Q: What surface of the target does this nanobody cover?

A: The target is a cupin type-2 domain-containing protein. The binder covers a stretch near its N-terminus, a neighbouring strand and a helical patch near its C-terminus, using CDR3 and a few framework residues. All structures and outcomes here are model predictions, and experiments might show something different.

Q: The target sequence is: MIDKIKWDQVTEEWVSPNISRRLVYLNNVMVAKLFLRKGTFVPEHHHESEQITWVFKGALEFQIEGRKVVVGEGQVLPIPSNVPHAATALEDTEEVDIFSPIRRDWLEGKDTYLRRT

The starting binder is: EVQLLESGGGLVQPGGSLRLSCAASGFTFGDHPMSWVRQAPGKGPEWVSGIKESGDDTYYARSVEGRFTISRDNSKNTLYLQMNSLRAEDTAVYYCAKVLPLGKYMRNVIIKHRGQGTLVTVSS

Numbering is sequential along each chain, with no antibody scheme. My first claim is that the binder mutant with Y105G and I111L binds about as well as the start. True or false?

A: False; it is predicted to bind far worse. Binder Y105 lies against target Y25, L107 and E108 and hydrogen-bonds to R104, while binder I111 pairs its backbone with target Q9 and rests on T11. The mutant has no reliable placement. Losing the aromatic ring could be costly, but the two substitutions cannot be separated. The start remains the working design.

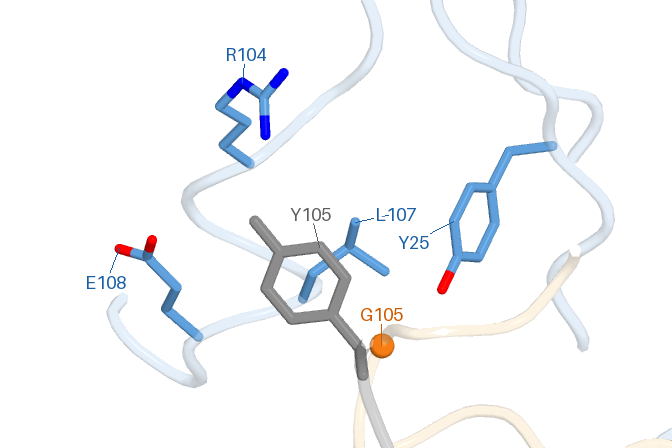
Binder Y105G, with the old side chain in gray, the new residue in orange, and target Y25, R104, L107 and E108 in blue. Here and below, any dashes link polar atoms that lie close in one sampled model; only those that persist from model to model count as bonds in the text.

Q: Does R107Y reduce how well the binder holds on?

A: Yes, the predicted hold is reduced. Binder R107 forms a salt bridge with target E13, and with tyrosine the binding geometry becomes uncertain. A neutral ring presumably cannot replace that charge pairing.

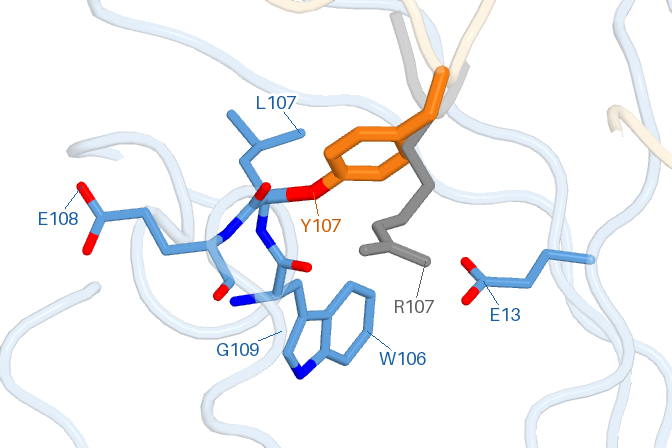
Binder R107Y beside target E13, W106, L107 and E108.

Q: Could P101V weaken the interaction?

A: Unlikely; it is expected to strengthen it. Neither proline nor valine at this CDR3 position touches the target consistently, so contacts do not explain the gain. Removing proline's backbone constraint might help the loop settle. P101V enters the working design.

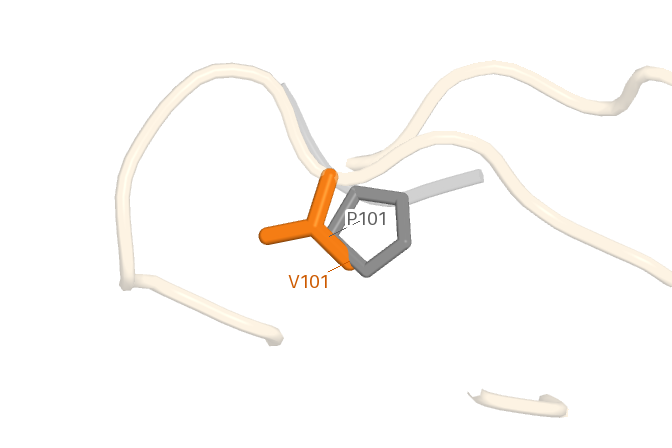
Binder P101V, with no target residue near enough to be drawn.

Q: The L100R mutant and the working design bind about equally. True or false?

A: True, they are predicted to be about equal. Binder L100 has no lasting contact, and arginine only grazes target M1. Elsewhere, small shifts may offset each other: binder E46 gains packing against target W14, for instance, while binder I111 loses a backbone hydrogen bond to target Q9. The working design is unchanged.

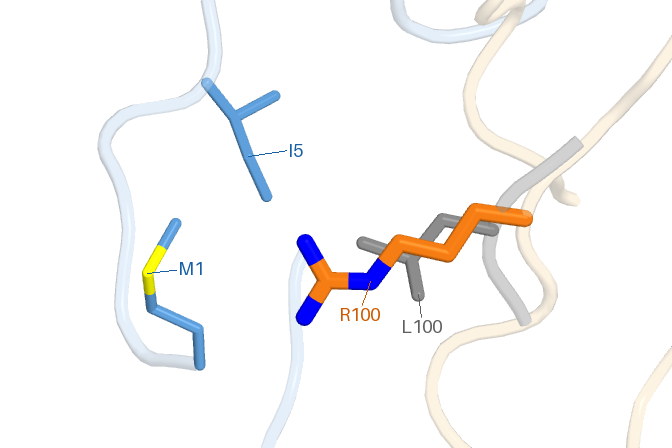
Binder L100R with target M1 and I5.

Q: Does N108I loosen the binder's hold?

A: Yes, the modelled hold is much weaker. Binder N108 hydrogen-bonds to target E13 and sits against L23, whereas the mutant finds no clear fit. Isoleucine gives up that hydrogen bond, and its branched shape may offer no useful packing in return.

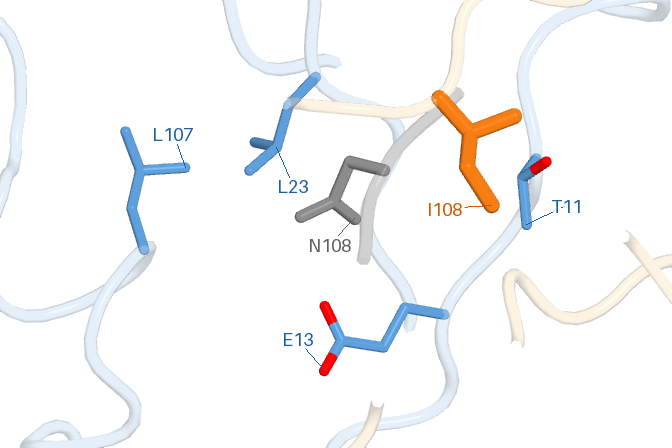
Binder N108I among target T11, E13, L23 and L107.

Q: Could Y105V together with I110L weaken the interaction?

A: Yes, the pair is predicted to weaken it greatly. Binder Y105 spans target Y25 and the helical patch, and binder I110 nestles against target I5, Q9 and V10. No dependable complex emerges afterwards. Valine lacks tyrosine's reach and hydroxyl, and leucine branches differently from isoleucine, so either could be responsible.

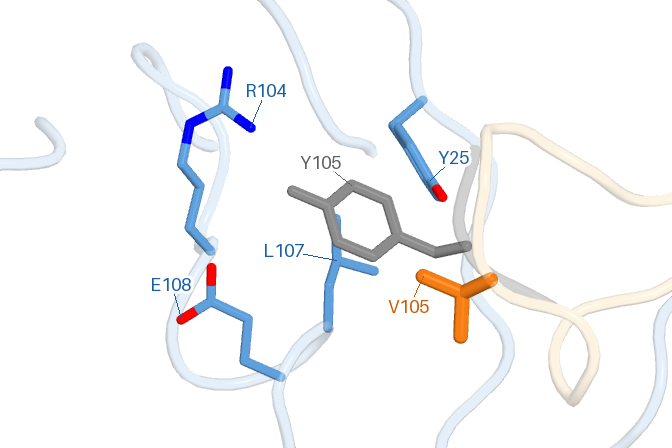
Binder Y105V facing target Y25, R104, L107 and E108.

Q: With V109T and I111Q, binding stays about the same. True or false?

A: False; computed binding is far worse. Binder V109 and I111 form backbone hydrogen bonds with target T11 and Q9 respectively, much as adjacent strands do. The mutant has no settled position. Its backbone could still make those bonds, so the more polar side chains may fail to support the pairing.

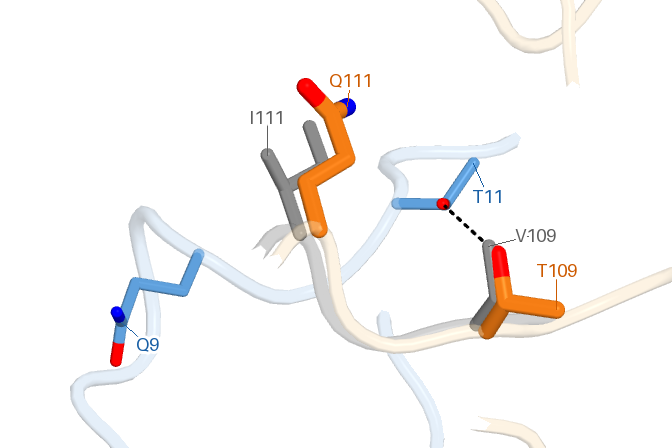
Binder V109T and I111Q alongside target Q9 and T11.

Q: Do G103M and V109Q together reduce the hold?

A: Yes, the predicted hold drops sharply. Binder G103 only brushes target Y25, while binder V109 pairs with the target backbone at T11. The mutant's contacts are too uncertain to read. Methionine might crowd the loop, or glutamine might disturb the pairing.

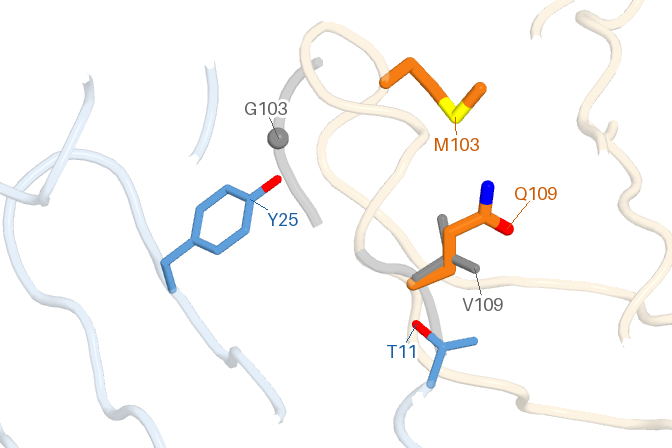
Binder V109Q and G103M with target T11 and Y25.

Q: Could N108F weaken the interaction?

A: Unlikely; the prediction is stronger binding. Phenylalanine loses asparagine's hydrogen bond to target E13, but keeps the contact with target L23 and reaches L107. Binder R107 also gains hydrogen bonds to the target backbone at W106 and L107, although it approaches the like charge of target R115, and binder I110 slips off target V10.

Since isoleucine fares badly at the same position, the benefit probably comes from the ring's shape and reach more than from hydrophobicity alone. N108F joins P101V in the working design.

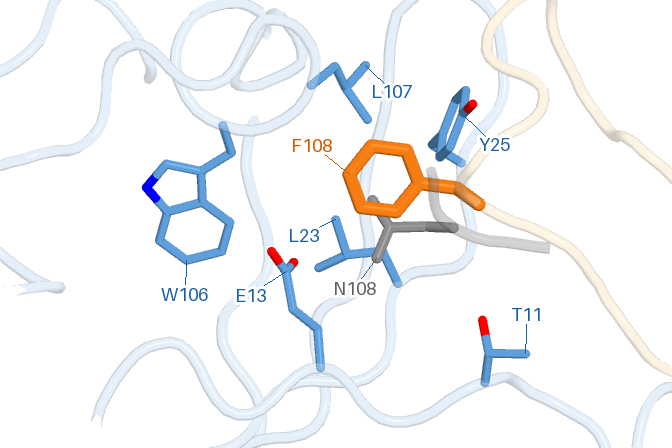
Binder N108F among target E13, L23, Y25, W106 and L107.

Q: The mutant with V109D and I111R matches this new working design. True or false?

A: False; it is expected to bind far worse. The original residues pair with the target backbone at T11 and Q9, and the mutant cannot be placed with any certainty. Charged groups are costly to pull out of water, which may matter along this closely paired stretch, though neither substitution can be singled out.

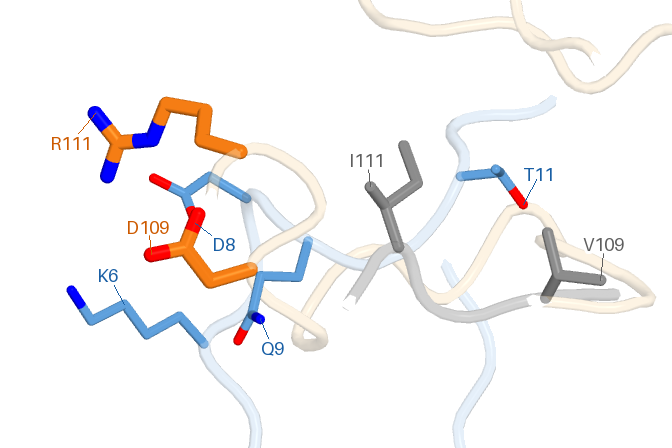
Binder V109D and I111R laid onto the earlier design's pose, near target K6, D8, Q9 and T11.

Q: Does I111S alone reduce the hold?

A: Yes, the computed hold is greatly reduced. Binder I111 bonds to target Q9 through its backbone and leans on T11, while serine yields no trustworthy arrangement. This isolates the side chain: its nonpolar bulk seems to matter, perhaps by covering target T11 and keeping the binder backbone extended.

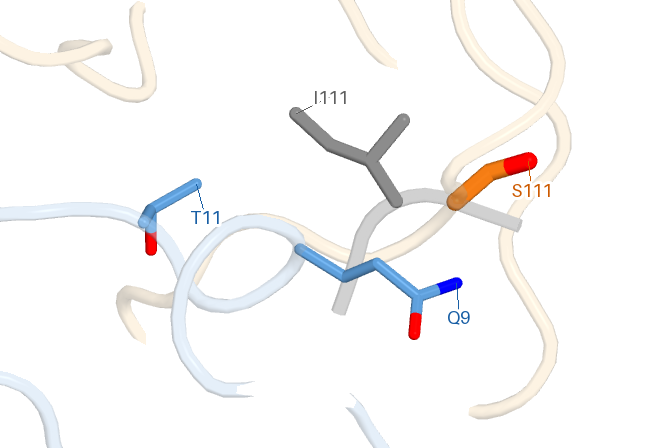
Binder I111S laid onto the earlier design's pose, beside target Q9 and T11.

Q: Could R107F weaken the interaction?

A: Yes, a large loss is predicted. Binder R107 now links the charge of target E13 with the target backbone at W106 and L107. Phenylalanine's side chain can form neither the salt bridge nor those hydrogen bonds, and no clear binding mode remains. Together with R107Y, this suggests the site needs arginine's charged, hydrogen-donating tip.

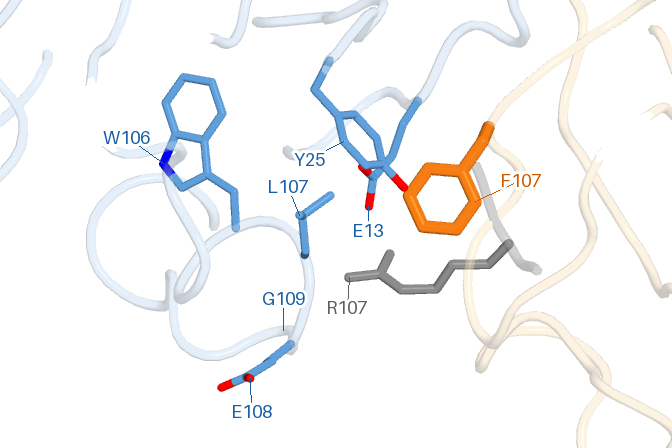
Binder R107F laid onto the earlier design's pose, near target E13, Y25, W106 and L107.

Q: I110N leaves binding about where it is. True or false?

A: False; modelled binding is far poorer. Binder I110 rests against target I5 and Q9, and with asparagine the complex is poorly defined. A polar amide is probably a poor partner for the hydrocarbon side chain of target I5.

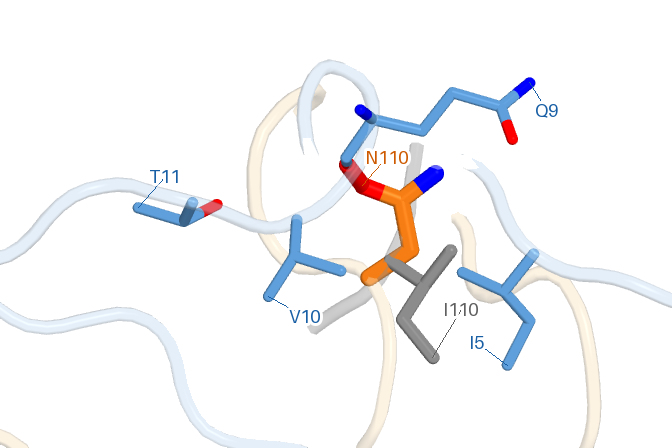
Binder I110N with target I5, Q9, V10 and T11.

Q: Does I110S reduce the hold?

A: Yes, the expected hold is far weaker. The packing against target I5 and Q9 again gives way to an uncertain fit. Serine and asparagine differ in size but fare alike, which points to polarity as the shared problem.

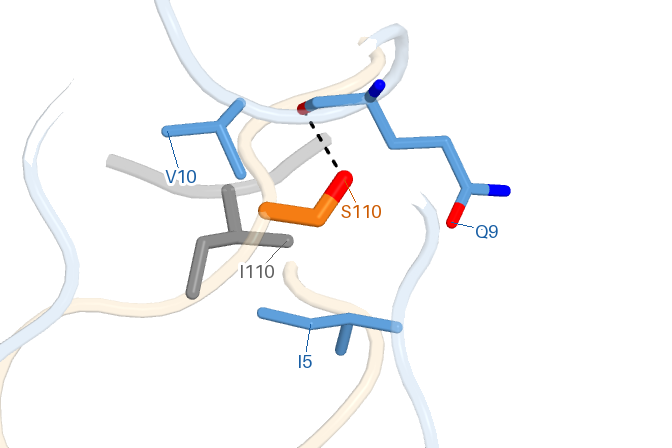
Binder I110S next to target I5, Q9 and V10.

Q: Could L100R combined with I110V weaken the interaction?

A: Unlikely; the pair is predicted to strengthen it. Binder V110 keeps isoleucine's contacts with target I5 and Q9, and is likewise nonpolar and beta-branched. Binder R100 just skims target I5, where leucine has no regular contact, and binder L102 loses its packing against target V24.

These contacts do not clearly explain the gain. L100R alone makes little difference in an earlier design, which hints at a role for valine, but I110V never appears alone. Both enter the working design.

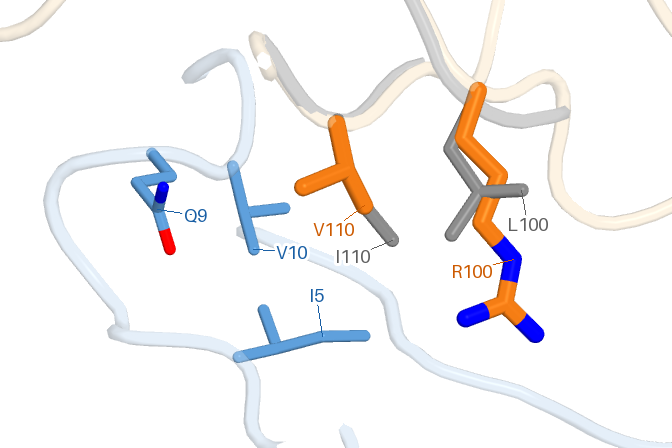
Binder I110V and L100R with target I5, Q9 and V10.

Q: The mutant with L102M and I111Q binds about as well as that design. True or false?

A: False; predicted binding is far worse. Binder L102 lies against target Y25, and binder I111 against target T11 while pairing with Q9. The mutant has no convincing placement. I111S makes the loss of isoleucine a plausible cause, but methionine may contribute too. Neither substitution is kept.

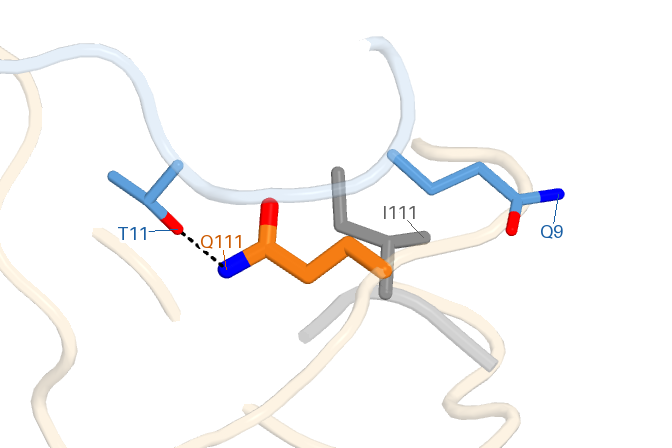
Binder I111Q beside target Q9 and T11.

Q: Which design is best overall?

A: The one carrying L100R, P101V, N108F and I110V. It is predicted to bind far better than the start, with a confidently modelled interface.

Its sequence is: EVQLLESGGGLVQPGGSLRLSCAASGFTFGDHPMSWVRQAPGKGPEWVSGIKESGDDTYYARSVEGRFTISRDNSKNTLYLQMNSLRAEDTAVYYCAKVRVLGKYMRFVVIKHRGQGTLVTVSS

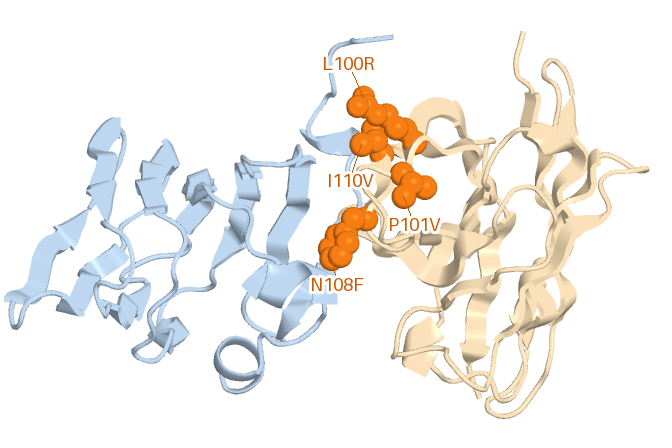
The whole final complex, with the target pale blue, the binder pale orange, and the side chains from L100R, P101V, N108F and I110V as orange spheres.

Q: What does this target want from a binder?

A: The predictions favor a CDR3 that runs along target Q9 to T11, backbone to backbone, with nonpolar, beta-branched residues at binder positions 109 to 111. They favor phenylalanine at binder 108, against target L23, Y25 and L107, and arginine at binder 107, joining target E13 to the backbone of the helical patch. Valine is preferred to proline at binder 101, apparently indirectly.

Binder Y105 meets target L107 and E108, and binder L102 meets target Y25. Both look worth keeping, although they, like binder V109, change only in paired substitutions. Framework G44, P45 and W47 add contacts with target E12 and T11.

The predictions disfavor aromatic replacements for binder R107, isoleucine at 108, probably small residues at 105, and polar or charged side chains along 109 to 111.